Client: What is the target, and where does the binder sit on it?

Consultant: It is a DUF7006 family protein from Enterococcus casseliflavus, possibly a single domain of it. The binder, a 116-residue nanobody, sits on a mostly helical surface that mixes aromatic, aliphatic and acidic side chains. All structures and binding effects here are model predictions, with no assay behind them.

Client: The target sequence is: MIEIVNNDVFDNAEAYFEYFDKKCVELGKYERNYKVVEEIKKICGEMLEAINAITPDTFFNSVSKILGYDARLQILIEMANEFPMLSSEQVIELSRKEYKSYSKELCGYFLKDVVPHSLYFSVN

The starting nanobody is: QVQLVESGGGLVQPRGSLRLSCAASGFIFGVWRRSWYRQAPGKEREMVSTISSFSGRTNYSDSVKGRFTISRDNAKNTVYLHMNSLKPEDTAVYYCNAEGVYGSPWGQGTQVTVSS

Backbone model:
Amino acid sequence: MIEIVNNDVFDNAEAYFEYFDKKCVELGKYERNYKVVEEIKKICGEMLEAINAITPDTFFNSVSKILGYDARLQILIEMANEFPMLSSEQVIELSRKEYKSYSKELCGYFLKDVVPHSLYFSVN
Amino acid sequence: QVQLVESGGGLVQPRGSLRLSCAASGFIFGVWRRSWYRQAPGKEREMVSTISSFSGRTNYSDSVKGRFTISRDNAKNTVYLHMNSLKPEDTAVYYCNAEGVYGSPWGQGTQVTVSS
Repeated sequence: MIEIVNNDVFDNAEAYFEYFDKKCVELGKYERNYKVVEEIKKICGEMLEAINAITPDTFFNSVSKILGYDARLQILIEMANEFPMLSSEQVIELSRKEYKSYSKELCGYFLKDVVPHSLYFSVN
Repeated sequence: QVQLVESGGGLVQPRGSLRLSCAASGFIFGVWRRSWYRQAPGKEREMVSTISSFSGRTNYSDSVKGRFTISRDNAKNTVYLHMNSLKPEDTAVYYCNAEGVYGSPWGQGTQVTVSS
């Protein structure tokens, strides 16, 4: 079960988190992005906590959280780039609203299709 | 490592329509944007349309806005480009692209030719 996370969720976990470290450096060149950078670091930390909490009994919920954190990171960076005149607080709030709309539509899709495929590939 | 396969290109008359498909396979985790680009002979590759993997937000170049529509089918991991009101200026090789944390691979391209 633990090997499933390393093989199914992350192609290369080190490269994944390094990508967001680089994004934080780029965004952090401007003080107006400080809270966005802190939010990215917070979400990455929560993602690592979800990874470390995986057990056979928690697998389904933990993978769902990890996929959700990936979506939150992507949406946050997208909003920051598309709305450069908004404050960090406004960008974060907008990203959370956008994520809530997305998560209602895709929760069933991810749980039905992604987790079974993930278990299949990990066992094999 | 995402692999992309375009299909649906061909020869079409002016004011005609065509639908391109871009099927993705392999690991899709960390892919956050799918895009169509095109390259006409003697020109640089240019963006046509983009769609966010999660929010579904779309963007279009000015040259295709109102005529082309990008859409997605998450169950098939496929992105579509519906092209309407085609003009000879739309003749190009169309490429799909998947932007992600691990890189931004391209498909091989599909030729669209609009006869004059």

Numbering runs sequentially along each chain, without an antibody scheme. What does V101A do?

Consultant: The binder's Val101, in CDR3, rests against the target's Tyr16, Tyr19 and Phe20. With alanine, predicted binding is reduced, and no reliable pose emerges. A lone methyl group is probably too small to fill the space against these rings.

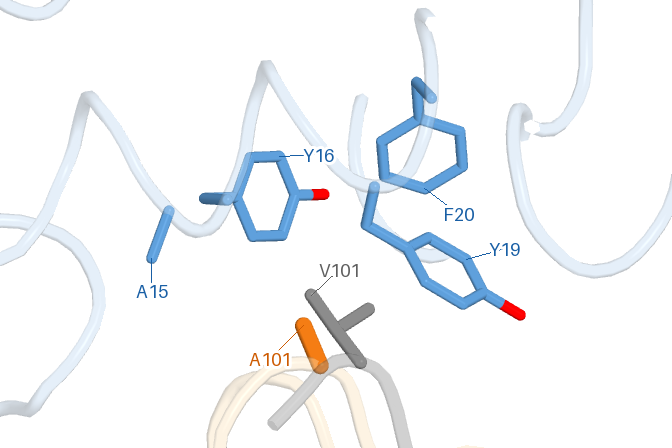
V101A beside the target's Ala15, Tyr16, Tyr19 and Phe20, with the old side chain gray, the new one orange and target residues blue. The close-ups each come from a single predicted structure, whose polar contacts are dashed; only those that persist from model to model count as bonds in the text.

Client: What about F29Y, in CDR1?

Consultant: The binder's Phe29 lies among the target's Val9, Phe10, Tyr16, Leu67 and Asp70. This variant scores below the parent, still the starting design, and its placement is uncertain. The largely nonpolar pocket may have no room or hydrogen-bond partner for the added hydroxyl.

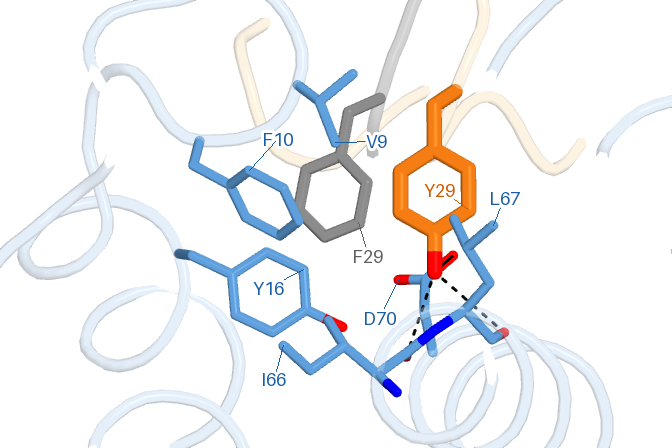
F29Y with the target's Val9, Phe10, Tyr16, Leu67 and Asp70.

Client: And Y102D?

Consultant: The binder's Tyr102, in CDR3, touches the target's Asp11, Asn12, Ala15 and Tyr16, and hydrogen-bonds to the Asn12 backbone. Aspartate reduces predicted binding, leaving no dependable pose. It gives up the ring and brings negative charge near Asp11, and either could hurt.

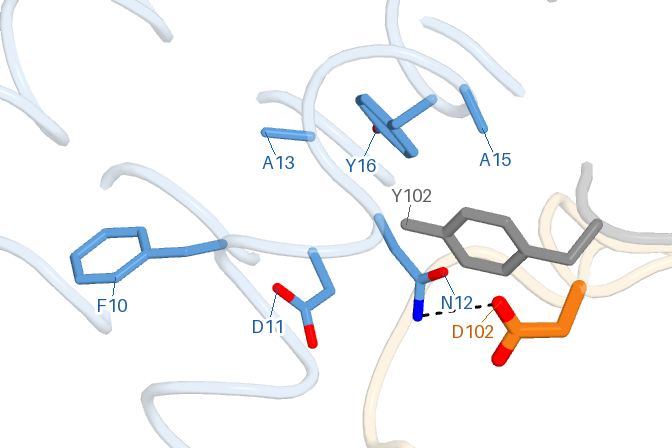
Y102D with the target's Asp11, Asn12, Ala15 and Tyr16.

Client: How does S55T fare in CDR2?

Consultant: The binder's Ser55 hydrogen-bonds to the target's Glu78. With threonine, predicted binding is greatly improved, and this variant becomes the parent. Thr55 keeps the bond and also nestles against the target's Ile75, Glu78 and Glu98. Its extra methyl likely fills spare room while the hydroxyl goes on serving the carboxylate.

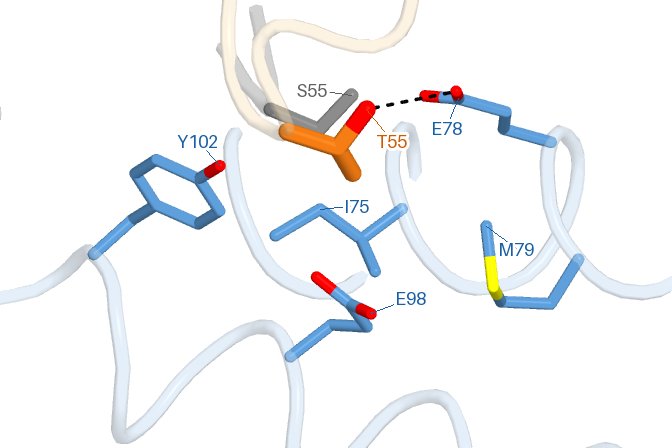
S55T with the target's Ile75, Glu78 and Glu98.

Client: What happens with R57F on that parent?

Consultant: Here the binder's Arg57, also in CDR2, leans on the target's Phe83 and forms a salt bridge with Glu98. The variant scores below the parent. Phe57 meets the target's Met79 and Phe83, but that nonpolar contact apparently does not repay the loss of a polar group able to reach Glu98.

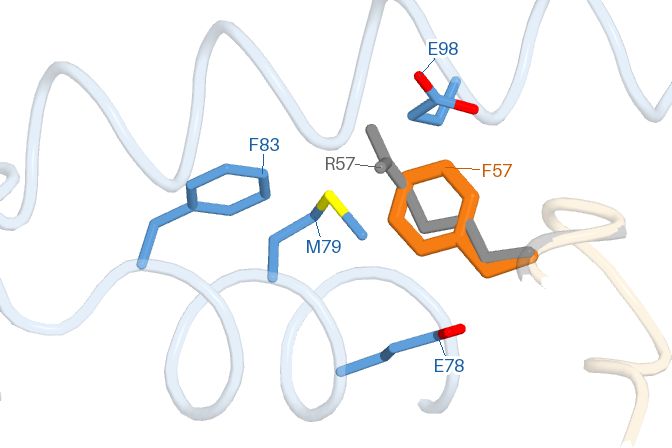
R57F with the target's Met79, Phe83 and Glu98.

Client: What does V101G do?

Consultant: It removes the binder side chain that sits against the target's Tyr16, Tyr19 and Phe20. Predicted binding is sharply reduced. Gly101 only grazes Tyr16, and the nanobody shifts: its Trp32 moves onto those rings, while its Thr55 stops packing against the target's Glu78. As with alanine, missing bulk is the likely cause, perhaps compounded by a looser loop.

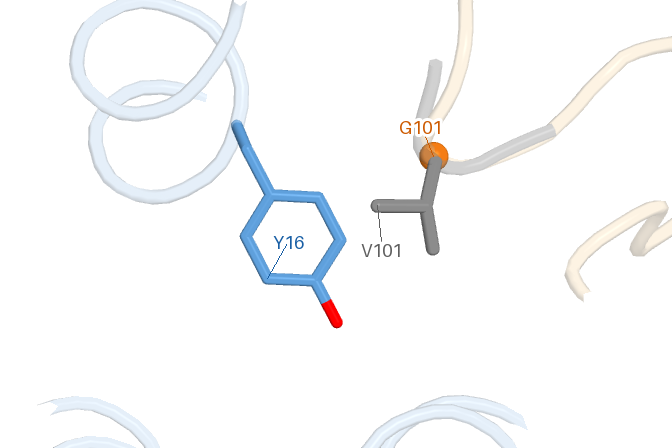
V101G near the target's Tyr16, with the old binder laid onto the new pose.

Client: And G26E, in CDR1?

Consultant: The binder's Gly26 has no lasting contact with the target. The variant scores above the parent and takes its place, so S55T + G26E is carried forward. Glu26 makes no lasting contact either, so the contacts do not explain the gain. An effect on the loop's shape is possible, but only a guess.

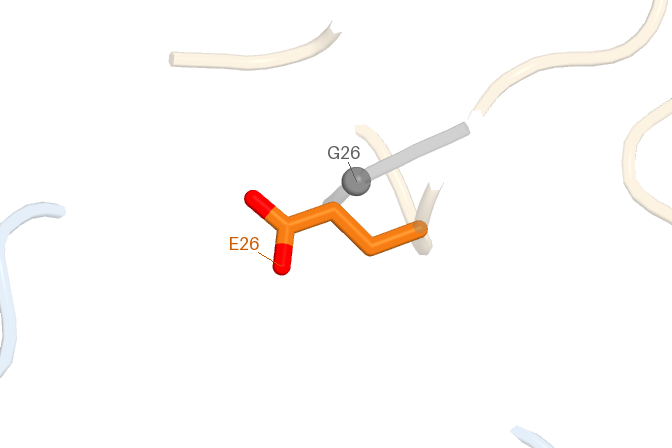
G26E, with no target residue close enough to be drawn.

Client: What comes of S52G?

Consultant: The binder's Ser52, in CDR2, hydrogen-bonds to the target's Glu78, as Thr55 does. Without its side chain, predicted binding is greatly reduced. Gly52 has no stable hold on the target. Glu78 seems to favor having both hydroxyls around it, though glycine may also make the loop more flexible.

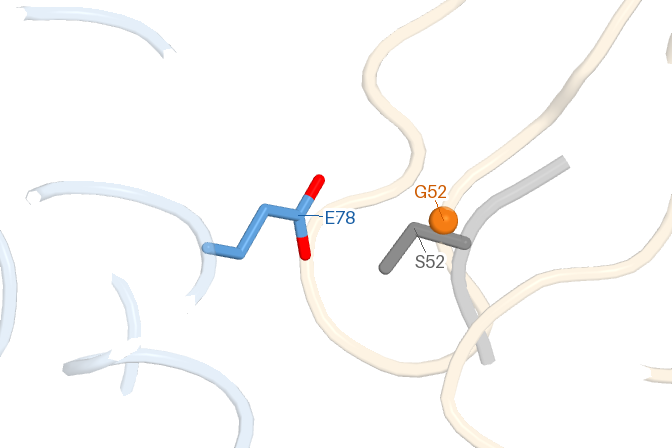
S52G with the target's Glu78.

Client: How about F54D?

Consultant: The binder's Phe54, in CDR2, fits against Ala71, Gln74, Ile75 and Tyr102, all on the target. The variant scores far below the parent and yields no trustworthy pose. Aspartate probably fails both by removing a broad nonpolar surface and by putting negative charge into an area bordered by acidic residues.

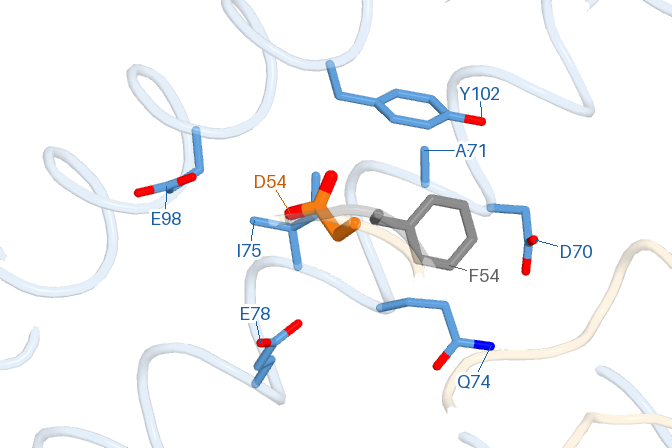
F54D laid onto the earlier design's pose, with the target's Ala71, Gln74, Ile75 and Tyr102.

Client: What does T55K do among those acidic residues?

Consultant: The binder's Thr55 touches the target's Ile75, Glu78 and Glu98, and hydrogen-bonds to Glu78. Lysine leaves predicted binding greatly reduced, with no clear placement for the nanobody. Despite the complementary charge, a long chain presumably cannot substitute for a compact residue that holds a hydroxyl right beside Glu78.

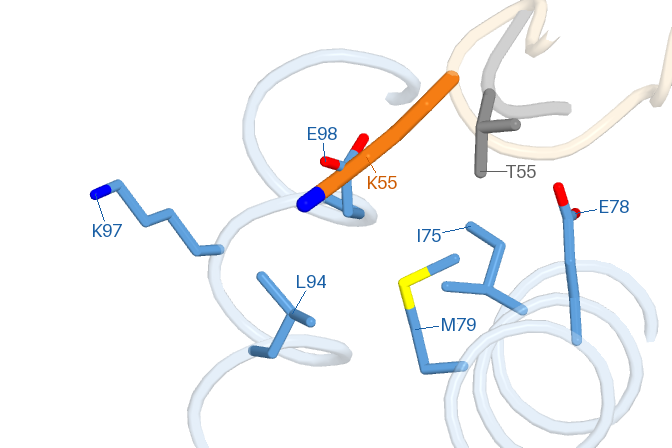
T55K laid onto the earlier design's pose, with the target's Ile75, Glu78 and Glu98.

Client: And Y102S in the binder?

Consultant: In the current parent, the binder's Tyr102 lies against the target's Asn12 and Tyr16 and hydrogen-bonds to the backbone of Val9 and Asn12. Serine scores far below it. Ser102 merely brushes the target's Asp8, and the pose moves, separating the binder's Trp32 from the target's Tyr19 and the binder's Val101 from the target's Phe20. A hydroxyl on so short a side chain seems unable to replace the ring.

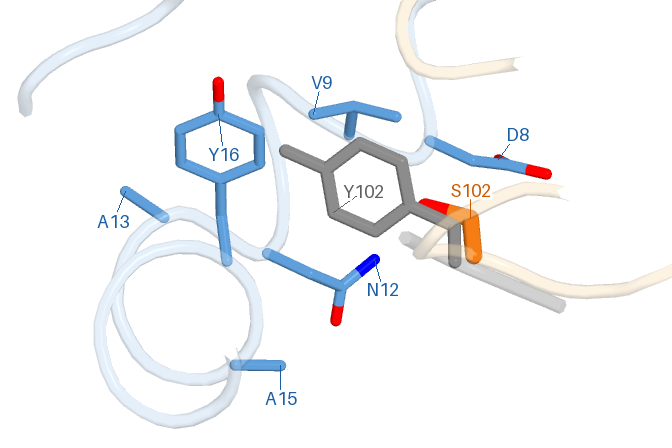
Y102S with the target's Asp8, Val9, Asn12 and Tyr16.

Client: What about R57Y?

Consultant: In this parent, the binder's Arg57 touches only the target's Phe83. Predicted binding is essentially unchanged, so the parent stays. Tyr57 contacts the target's Met79, Phe83 and Glu98, and hydrogen-bonds to Glu98. That bond may be why tyrosine holds level where phenylalanine does not, although the two are compared with different parents.

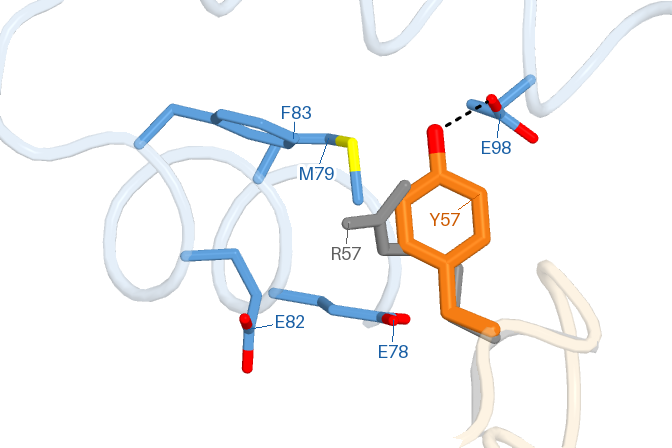
R57Y with the target's Met79, Phe83 and Glu98.

Client: How does Y102F compare?

Consultant: It takes the hydroxyl off the binder's tyrosine, which bonds to the target's backbone at Val9 and Asn12 and lies against Asn12 and Tyr16. The variant scores about level with the parent, which is retained. Phe102 keeps the packing without the hydrogen bonds, suggesting that the ring supplies most of this position's value.

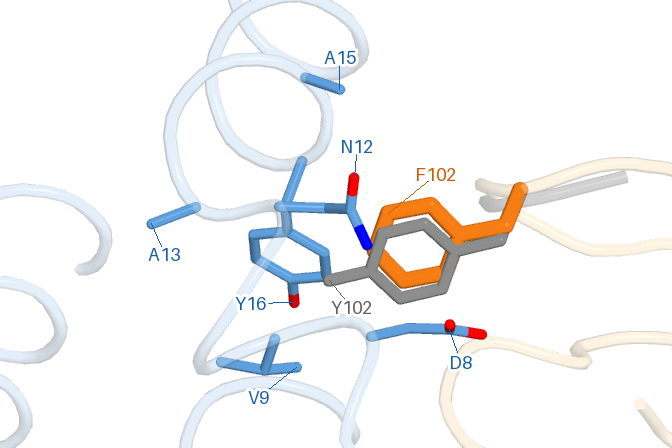
Y102F with the target's Val9, Asn12 and Tyr16.

Client: And R57K?

Consultant: Lysine keeps the charge of the binder's Arg57, which rests on the target's Phe83. Predicted binding is strongly reduced. Lys57 instead forms a salt bridge with the target's Glu82, the pose shifts, and the binder's Thr55 loses the target's Ile75. The flat groups of arginine and tyrosine may suit Phe83 better, and a new salt bridge need not pay for disturbed packing elsewhere.

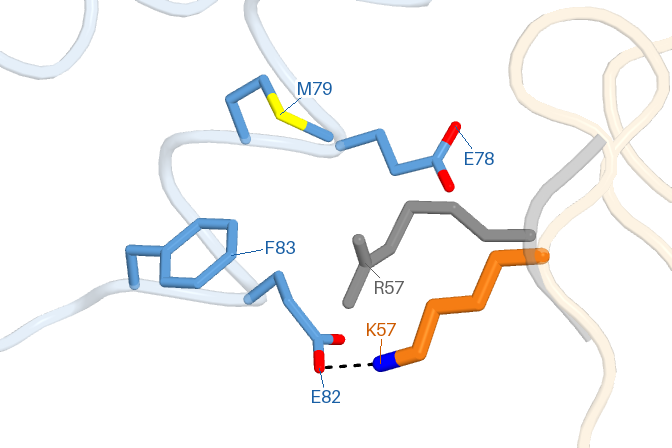
R57K with the target's Glu78, Met79, Glu82 and Phe83.

Client: What does Y102H do?

Consultant: It swaps the ring of the binder's Tyr102, which meets the target's Asn12 and Tyr16 and bonds to the nearby backbone. This variant falls far below the parent. His102 touches the same residues as phenylalanine and likewise lacks the hydrogen bonds, so the contacts alone do not explain the drop. Its smaller, more polar ring may pack less well.

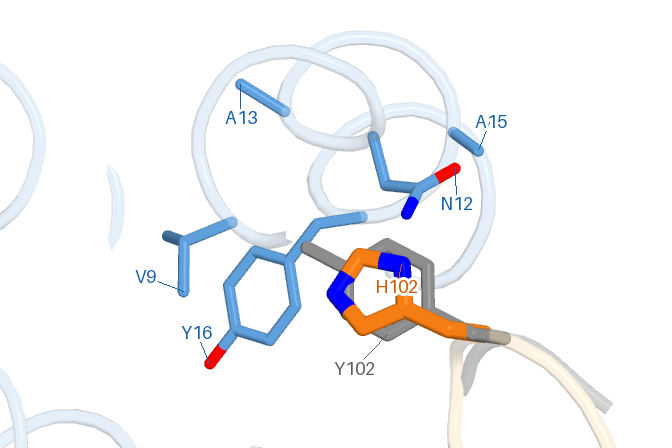
Y102H with the target's Val9, Asn12 and Tyr16.

Client: What happens with F54N?

Consultant: The binder's Phe54 covers the target's Ala71, Gln74, Ile75 and Tyr102. With asparagine, predicted binding is reduced. Asn54 reaches only Ala71 and Ile75, while the binder's Phe29 picks up the target's Met47. The loss is milder than with aspartate, which suggests that losing the ring is costly and adding negative charge costs more.

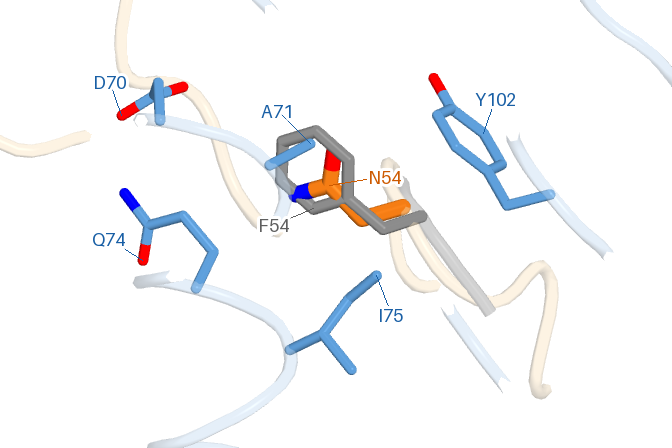
F54N with the target's Ala71, Gln74, Ile75 and Tyr102.

Client: How does F29I fare?

Consultant: The binder's Phe29 now sits among the target's Val9, Tyr16, Ile66, Leu67 and Asp70. Isoleucine scores below the parent. It keeps Val9, Leu67 and Asp70 and adds Val5, but loses Tyr16 and Ile66, while the backbone of the binder's Gly30 gains a hydrogen bond to Asp70. Being nonpolar appears insufficient without the ring's shape and reach.

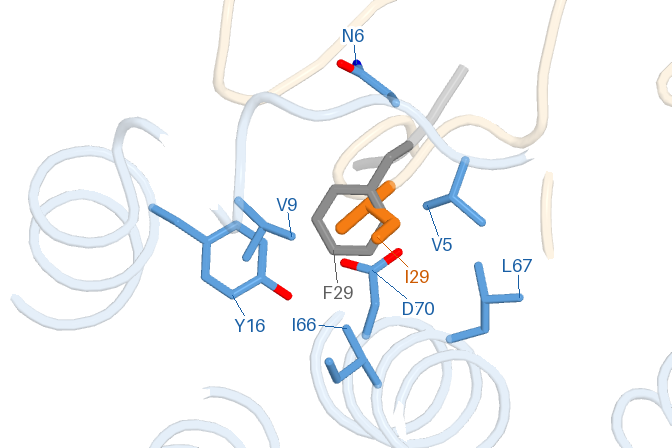
F29I with the target's Val5, Val9, Tyr16, Ile66, Leu67 and Asp70.

Client: And F29S?

Consultant: Serine replaces the same binder ring, set among the target's Val9, Tyr16, Ile66, Leu67 and Asp70. Predicted binding is greatly reduced, and no convincing pose forms. A small polar side chain likely leaves the pocket unfilled, where isoleucine fills at least part of it.

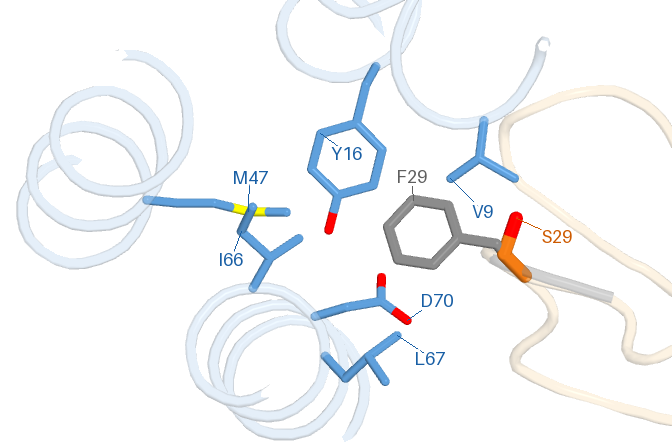
F29S laid onto the earlier design's pose, with the target's Val9, Tyr16, Ile66, Leu67 and Asp70.

Client: Which design is best overall?

Consultant: The one carrying S55T + G26E. Its predicted binding is greatly improved over the start, though confidence in the modelled interface is only moderate. Its sequence is: QVQLVESGGGLVQPRGSLRLSCAASEFIFGVWRRSWYRQAPGKEREMVSTISSFTGRTNYSDSVKGRFTISRDNAKNTVYLHMNSLKPEDTAVYYCNAEGVYGSPWGQGTQVTVSS

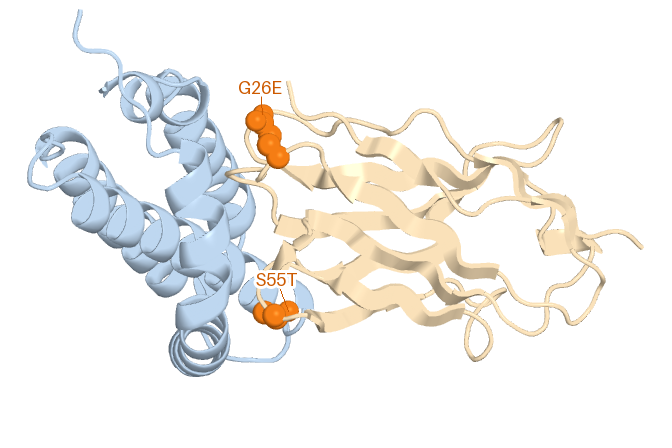
The whole final complex, with the target pale blue, the binder pale orange and the side chains changed by S55T + G26E as orange spheres.

Client: So what does this target want from a binder?

Consultant: The predictions favor well-fitted nonpolar side chains from all three loops. In CDR1, that means phenylalanine at 29, in the target's pocket around Val9, Tyr16 and Leu67. In CDR2, it is phenylalanine at 54, over the target's Ala71 and Ile75. In CDR3, it is valine at 101 against the target's Tyr16, Tyr19 and Phe20, with tyrosine or phenylalanine at 102.

They also favor short hydroxyl side chains at the target's Glu78, namely the binder's Ser52 and Thr55. Binder position 57 accepts arginine or tyrosine, both flat and able to donate hydrogen bonds, and glutamate is preferred to glycine at 26 for unclear reasons. The binder's Trp32 and Arg72 also make polar contacts, with the target's Tyr19 and Glu105 respectively, but no variant tests them.

The predictions argue against shrinking the nonpolar anchors or making them more polar, whether with tyrosine at 29, histidine at 102, or aspartate at 54 or 102. They also disfavor lysine at 55 or 57, despite the nearby glutamates: on this surface, fit appears to count for more than opposite charge.